A tryptophan on a helix near the end of the target chain, with phenylalanine and leucine side chains around it, marked the site studied here. The target was a LysR substrate-binding domain-containing protein from Acinetobacter baumannii, and its partner was a 70-residue minibinder. All structures and outcomes were computed, and none rested on a binding measurement.

Target sequence: SSLENNYYDIISMSYLFLSCTEQQNNEGVDLRILTTDNISDLHKMDFDLALFYCRVPPAGMRVTTLFPEEVFPVCSPNYLAQFKEDSSPEEIFGKALLYLDDAQKDWITWAEWFEAVNYPIVKPKNRVNINNYPMLLQAAINGQGVALAWGSLVDDYLQSGALVRPVETVLRTQANFSMLEPADRGVIPSSVKHFRSWLLDQLPGQVGQKGLS

Starting binder: MLLVIQNDGDSADMEFDDKDNKFRMRSQDGQYTIDIEFQRDGDYLIIRIKIRDNETGEEYKQTMRFELPQ

This is the structural model for those sequences.
Amino acid sequence: SSLENNYYDIISMSYLFLSCTEQQNNEGVDLRILTTDNISDLHKMDFDLALFYCRVPPAGMRVTTLFPEEVFPVCSPNYLAQFKEDSSPEEIFGKALLYLDDAQKDWITWAEWFEAVNYPIVKPKNRVNINNYPMLLQAAINGQGVALAWGSLVDDYLQSGALVRPVETVLRTQANFSMLEPADRGVIPSSVKHFRSWLLDQLPGQVGQKGLS
Amino acid sequence: MLLVIQNDGDSADMEFDDKDNKFRMRSQDGQYTIDIEFQRDGDYLIIRIKIRDNETGEEYKQTMRFELPQ
């Protein structure tokens, strides 16, 4: 439906408001959770905290790494029958590859994935273009081909068995799911500070980033 | 996907439950209700996003699951 086609755009265009105000003093501190795919919007915003897959920290931001970005192929169980036992990434080349039509260049392509996992770059024989990520995942679930999946976004489908991994290869990208804060922001609202503390308390340490520094 | 928490001083129509780290808000035009929940479930940190079209009742859901190091 049109709603399915537009969820990606709705998320990227919405401003989310989170309010933590003392009504009697007219001193309001609001939290807004903004969902956008356009990182350049952060420089134009007065924000307290953002969660984003971050490769290069924007200037003027304090970045706390939360989780690594991991990208790997997925397909339906029925489509898996086209793969040989103990498949390597080379086997994917001959399959129907589902591509995201991504004008913003925000998503890793199959060409980028293959190069990053050190396989020879060869033009795929079968390419299917899909308009947005939710539709791409649904196409993979329906057995139309192989898609690149971000692990954090598809774990429910993997647990249910709606999607399976035809190969064990995983790309650990240069990006991390990260918390971004303006470096020179003075007063942090108490509700933001409370949420920030709760979030960081869930993390026993810096995942993945410590191994690189 | 980018999730931004922003203080803008012009807050409206927001419910916040800090006990469960759950946020409910409406888009600027009022057409959509957006729920975001941050939860720890055993070895996972879970972020659940639900967007509901208030006119049609259709929902879009996105769950992010991150395995916590042990």

In the starting model, the binder's first strand paired with the target backbone at Asp48, Leu49 and Leu51, while later strands covered the target's Trp198, Phe195, Phe177 and Phe67. Each candidate was made from the running best and compared with it.

The first candidate carried isoleucine in place of Leu68, a binder loop residue that lay against the target's Phe67 and Gln202. The mutation was predicted to strengthen binding and was carried forward. Ile68 kept Phe67 and reached target Pro204, the pose shifted, and binder Arg40 gained a hydrogen bond to the Gln202 backbone. Branching closer to the main chain may have seated this loop more favorably.

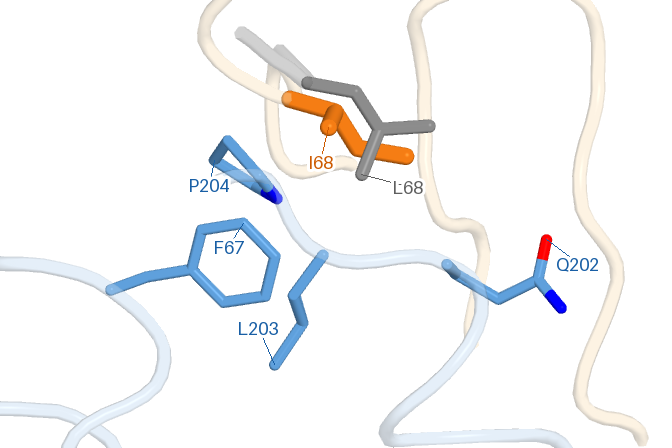
Isoleucine (orange) in place of Leu68 (gray), with target Phe67, Gln202 and Pro204 (blue). Dashes in these pictures mark polar contacts in a single prediction; the text follows the consensus of the predictions, so the two can differ.

The next candidate had glutamate in place of Asp10, glutamine in place of Phe16 and leucine in place of Ile68. Asp10 had sat in a loop near the like-charged target Glu27, Phe16 on the second strand against target Ser191, His194 and Phe195, and Ile68 against Phe67 and Pro204. The modelled interface deteriorated. Glu10 grazed target Ser190, Gln16 found no lasting partner, and Leu68 kept only Phe67. Losing the aromatic ring and reversing the earlier mutation could both have contributed.

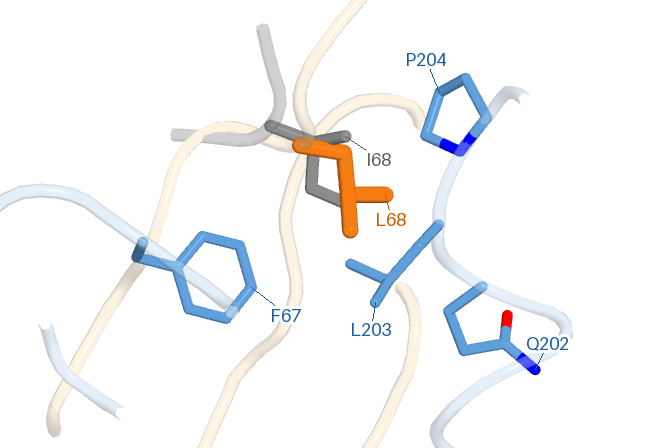
Leucine in place of Ile68, beside target Phe67, Gln202 and Pro204.

Glutamate in place of Ile5 was then combined with serine in place of Asp10 and leucine in place of Met64. Ile5, on the paired strand, had nestled among target Leu31, Leu49 and Phe195; Asp10 had adjoined Glu27, and Met64, on the sixth strand, had touched target Leu153 and Phe177. Predicted binding weakened sharply, and the binder could not be placed reliably. A charge in a hydrophobic pocket was a plausible cause, although it was not tested alone.

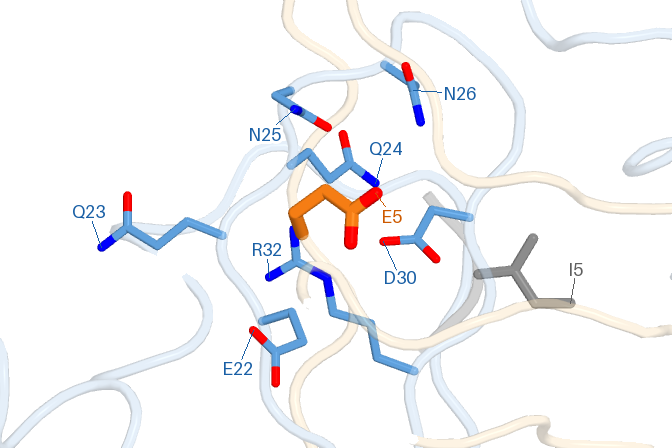
Glutamate in place of Ile5, overlaid on the earlier pose, with target Glu22, Asp30 and Arg32.

Another candidate put phenylalanine in place of Tyr32, glycine in place of Arg65 and tryptophan in place of Phe66. Tyr32 had lacked a steady contact. On the sixth strand, Arg65 had paired its backbone with target Ser152 and formed a salt bridge to Asp155, while Phe66 had met target Phe67, Ser152 and Phe177. These mutations were expected to reduce affinity, and no dependable pose emerged. Glycine may have loosened the strand while removing its charge, or tryptophan may have been too bulky.

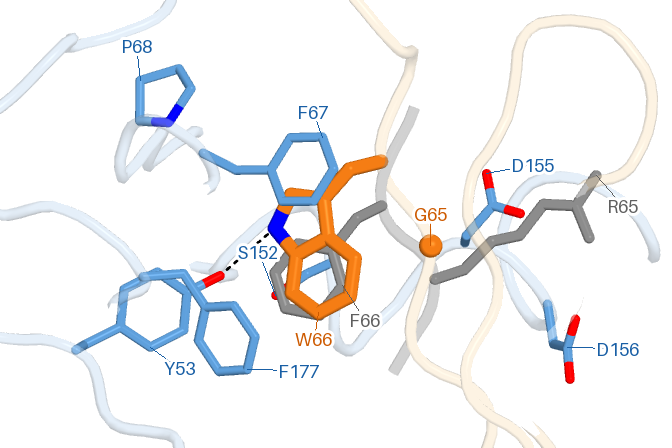
Tryptophan in place of Phe66 and glycine in place of Arg65, with target Phe67, Ser152, Asp155 and Phe177.

Methionine in place of Phe38 was examined alone. This fourth-strand ring had rested on the target's Leu51, Phe195 and Trp198. The mutation was predicted to weaken binding and left the binder's placement uncertain. Since methionine is also hydrophobic, the patch probably favored the broad, rigid face of a ring.

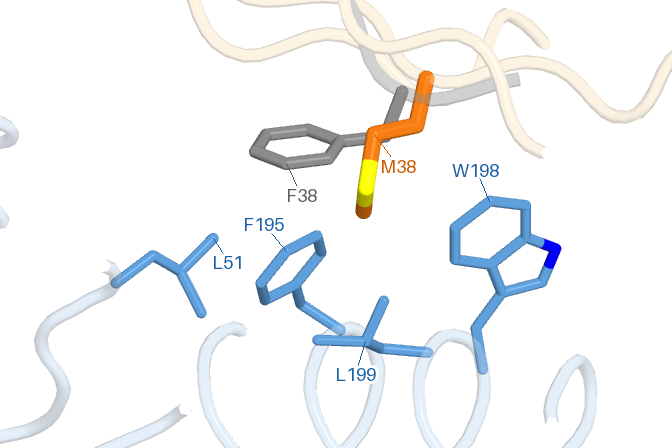
Methionine in place of Phe38, overlaid on the earlier pose, with target Leu51, Phe195 and Trp198.

Leucine in place of Met1 came with phenylalanine in place of Asp13 and methionine in place of Ile47. Met1 had touched target Met13 and Ile33, the loop residue Asp13 had no regular partner, and Ile47 had met target Phe177 from the fifth strand. The modelled interface deteriorated greatly. No trustworthy pose remained, so contacts could not explain the loss.

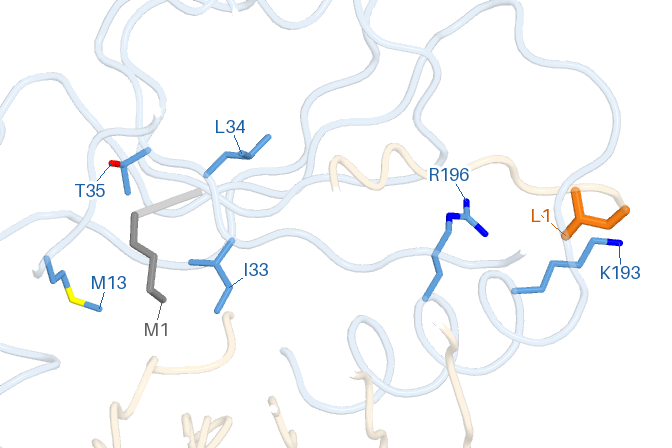
Leucine in place of Met1, overlaid on the earlier pose, with target Met13, Ile33 and Leu34.

The following candidate had glutamine in place of Leu3, leucine in place of Phe66 and valine in place of Pro69. Leu3 had lain against target Ile33 and Leu51 from the paired strand, Phe66 against Phe67, Ser152 and Phe177, and Pro69 had just reached target Pro204. Expected affinity fell steeply, with no well-defined complex. A polar amide at position 3 and the missing ring at 66 might each have undermined hydrophobic packing.

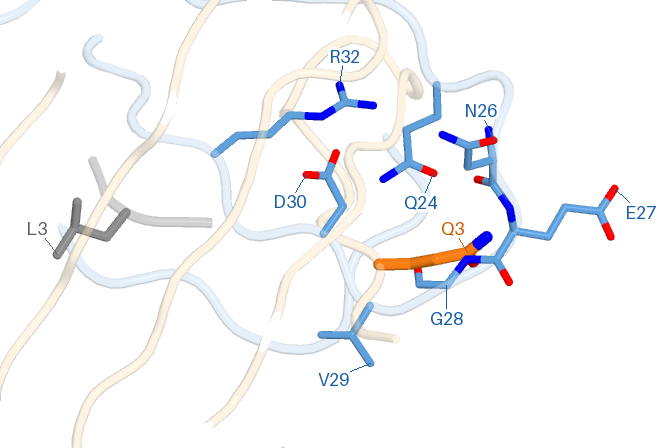
Glutamine in place of Leu3, overlaid on the earlier pose, with target Val29, Asp30 and Arg32.

Two of those sites were varied again with phenylalanine in place of Leu3 and valine in place of Phe66, joined by glutamate in place of Asn21, a third-strand neighbor of target Trp198. This set was predicted to weaken binding greatly and gave no reliable pose. Crowding at position 3 was possible. Tryptophan, leucine and valine at 66 had now all accompanied losses, suggesting a specific fit for phenylalanine, though none was isolated.

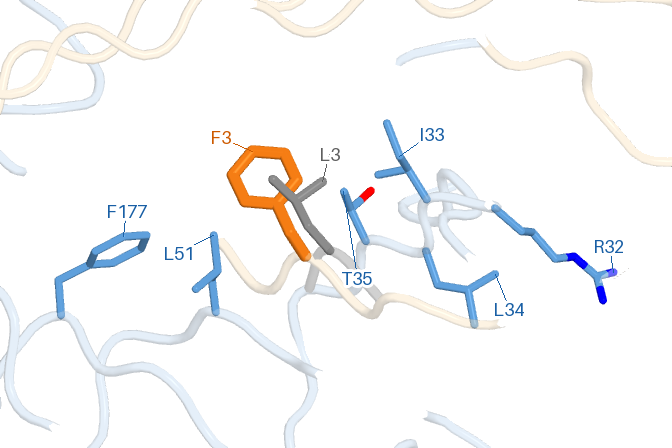
Phenylalanine in place of Leu3, with target Ile33, Leu51 and Phe177.

Serine in place of Ala12 altered a loop residue that had brushed target Glu27, Gly28 and Val29. Predicted binding was essentially unchanged, and alanine was retained. Ser12 made no persistent contact, as suited a peripheral position where a hydroxyl probably had little to offer.

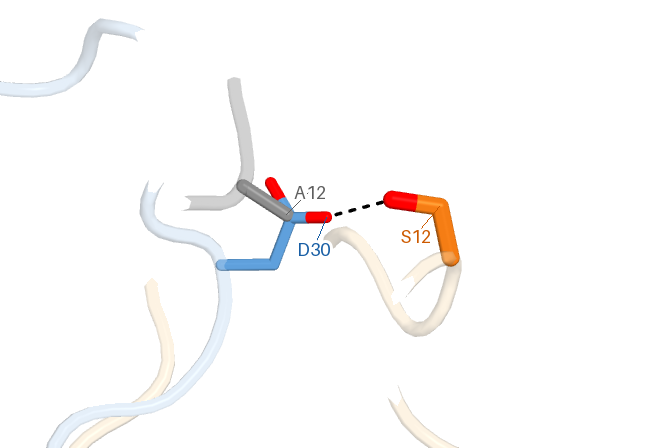
Serine in place of Ala12, with the earlier binder overlaid on the new pose and target Asp30 drawn.

Asparagine in place of Met14 changed a second-strand side chain lying on target Asp30 and Leu31. Expected affinity stayed about level, and the running best stood. Asn14 only skimmed Asp30, and binder Arg40 lost its hydrogen bond to Gln202. In this pose, the methionine's packing apparently mattered little.

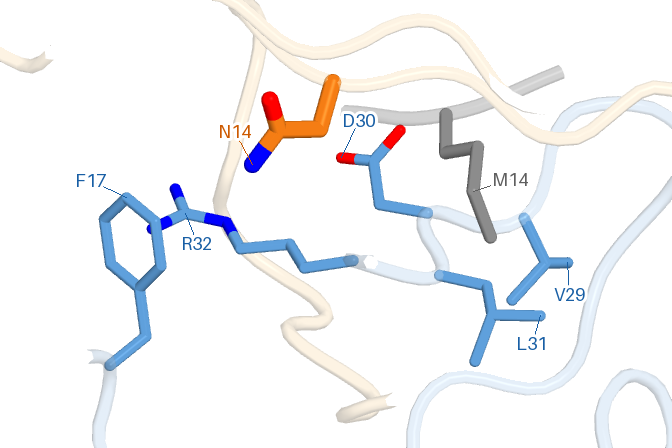
Asparagine in place of Met14, with target Val29, Asp30 and Leu31.

Leucine in place of Tyr32 revisited a fourth-strand position without a steady target partner. The modelled interface was about as good as before, and tyrosine stayed. Leu32 lightly touched target Ile10 and Leu18, while binder Met64 parted from Phe177. The new contacts were probably too marginal to help.

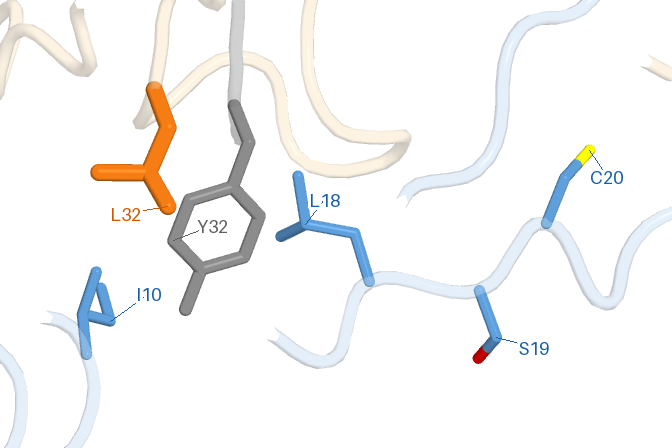
Leucine in place of Tyr32, with target Ile10, Leu18 and Ser19.

On the first strand, one candidate combined methionine in place of Leu2, lysine in place of Gln6 and alanine in place of Asn7. Leu2 had contacted target Leu34, Leu42 and Phe52. Gln6 had hydrogen-bonded to target Arg32 and the Asp46 backbone while resting on Phe47, and Asn7 had touched target Val29 and Pro189. Together the mutations were expected to enhance affinity greatly, and this candidate became the running best.

Met2 kept the leucine's partners and extended to target Asp37 and Ile39. Lys6 formed a salt bridge with Asp46 and a backbone hydrogen bond with Asp30, despite the target's nearby Arg185. Ala7 retained only a backbone bond to Asp48. As the pose shifted, binder Gly9 and Asp10 gained hydrogen bonds to target Ser191 and Ser190, respectively, although some packing was lost, including that of Ile5 on target Leu49. Longer hydrophobic reach, charge pairing and room for the loop to settle could all have helped; no single mutation could be credited.

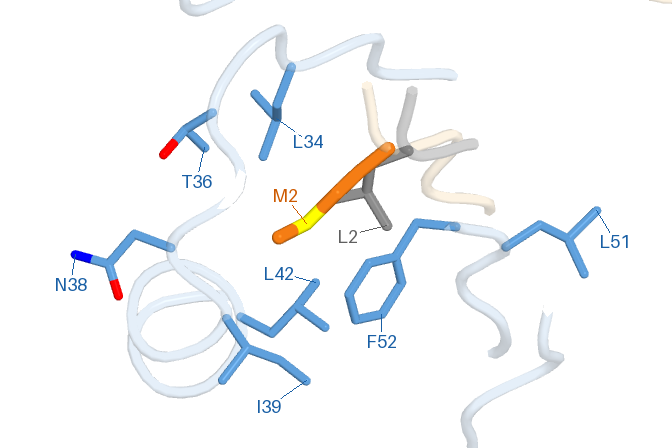
Methionine in place of Leu2, with target Leu34, Ile39, Leu42 and Phe52.

This design next received serine in place of Gly9, asparagine in place of Ser11 and histidine in place of Ile34. The two loop residues had engaged target Ser191 and Gly28, respectively, and Ile34 had covered target Leu18 and Leu31 from the fourth strand. There was little change in predicted binding, and the mutations were not kept. Ser9 and His34 made only glancing contacts and Asn11 none that lasted. Gains elsewhere, including Ile5 returning to target Leu49, may have compensated.

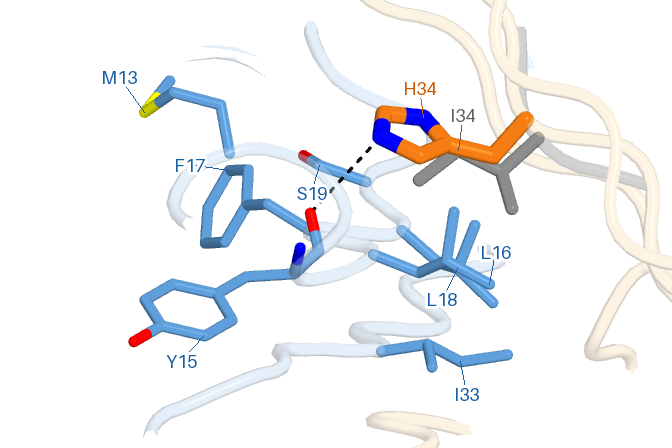
Histidine in place of Ile34, with target Phe17, Leu18 and Ile33.

Tyrosine in place of Lys6 was tried with serine in place of Met14 and tyrosine in place of Thr63. Lys6 had held the Asp46 salt bridge, Met14 now lay among target Val29, Ser191, Val192 and Phe195, and Thr63 had skirted target Ser152, Leu153 and Asp156. The modelled interface deteriorated severely. Tyr6 spread over target Asp30, Arg32, Met45 and Phe47, Ser14 scarcely reached Glu27, and Tyr63 leaned on Asp156. The pose moved, and the hydrogen bonds from binder Gly9 and Asp10 disappeared. The lost salt bridge may have mattered, as may Met14, which had been replaceable earlier but had since acquired more hydrophobic surroundings.

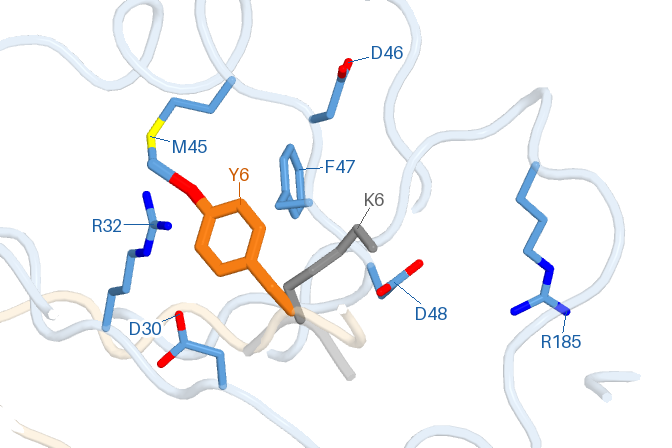
Tyrosine in place of Lys6, with target Asp30, Arg32, Asp46 and Phe47.

A further candidate carried isoleucine in place of Leu3, glutamate in place of Asp29 and phenylalanine in place of Gln62. Leu3 had contacted target Ile33 and Leu51, the loop residue Asp29 had hydrogen-bonded to target Ser19, and Gln62 had met target Ile11 and Leu153. Expected affinity was comparable, so the running best remained. Ile3 preserved the Ile33 contact and the backbone bond to Leu51. Glu29 bonded to the target's Leu31 backbone but approached the like-charged Asp30, and Phe62 kept Leu153. An aliphatic substitute that maintained strand pairing seemed tolerable at position 3, where glutamine and phenylalanine had accompanied large losses.

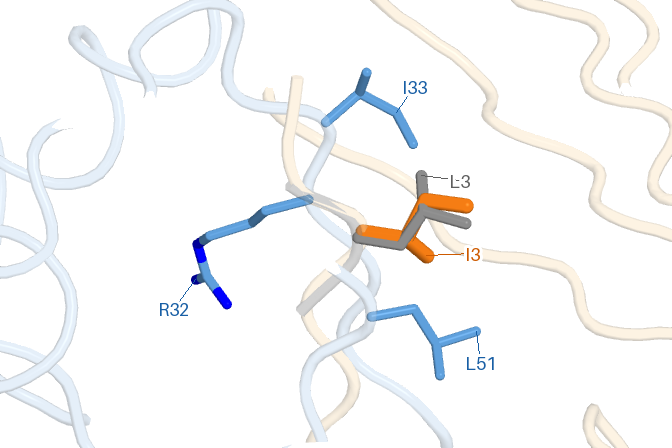
Isoleucine in place of Leu3, with target Arg32, Ile33 and Leu51.

The best design overall thus carried Met2, Lys6, Ala7 and Ile68, and was predicted to bind far more strongly than the start.

Final binder: MMLVIKADGDSADMEFDDKDNKFRMRSQDGQYTIDIEFQRDGDYLIIRIKIRDNETGEEYKQTMRFEIPQ

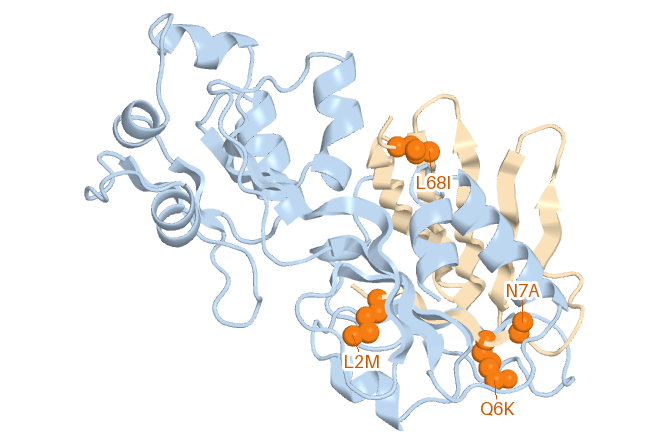
The whole final complex, with the target pale blue, the binder pale orange and side chains that differ from the start as orange spheres.

The predictions favored a binder whose first strand hydrogen-bonded to the target backbone on both sides, along Asp30 to Leu34 and Asp48 to Leu51. That strand fared best with aliphatic residues at positions 3 and 5 and with the combination of a long hydrophobic side chain at 2, a positive charge at 6 facing target Asp46, and a small residue at 7. Elsewhere, the models preferred binder Phe38 against the target's Phe195 and Trp198, and binder Ile68 beside its Phe67 and Pro204. Combined mutations gave less direct support for keeping binder Met14, Phe16 and Phe66 for packing, and Arg65 opposite target Asp155 and Asp156. Binder positions 12 and 32 appeared permissive. The changes to avoid, by these predictions, were polar or charged residues at the first strand's hydrophobic positions, removal or resizing of the interface's aromatic rings, and loss of the salt bridges.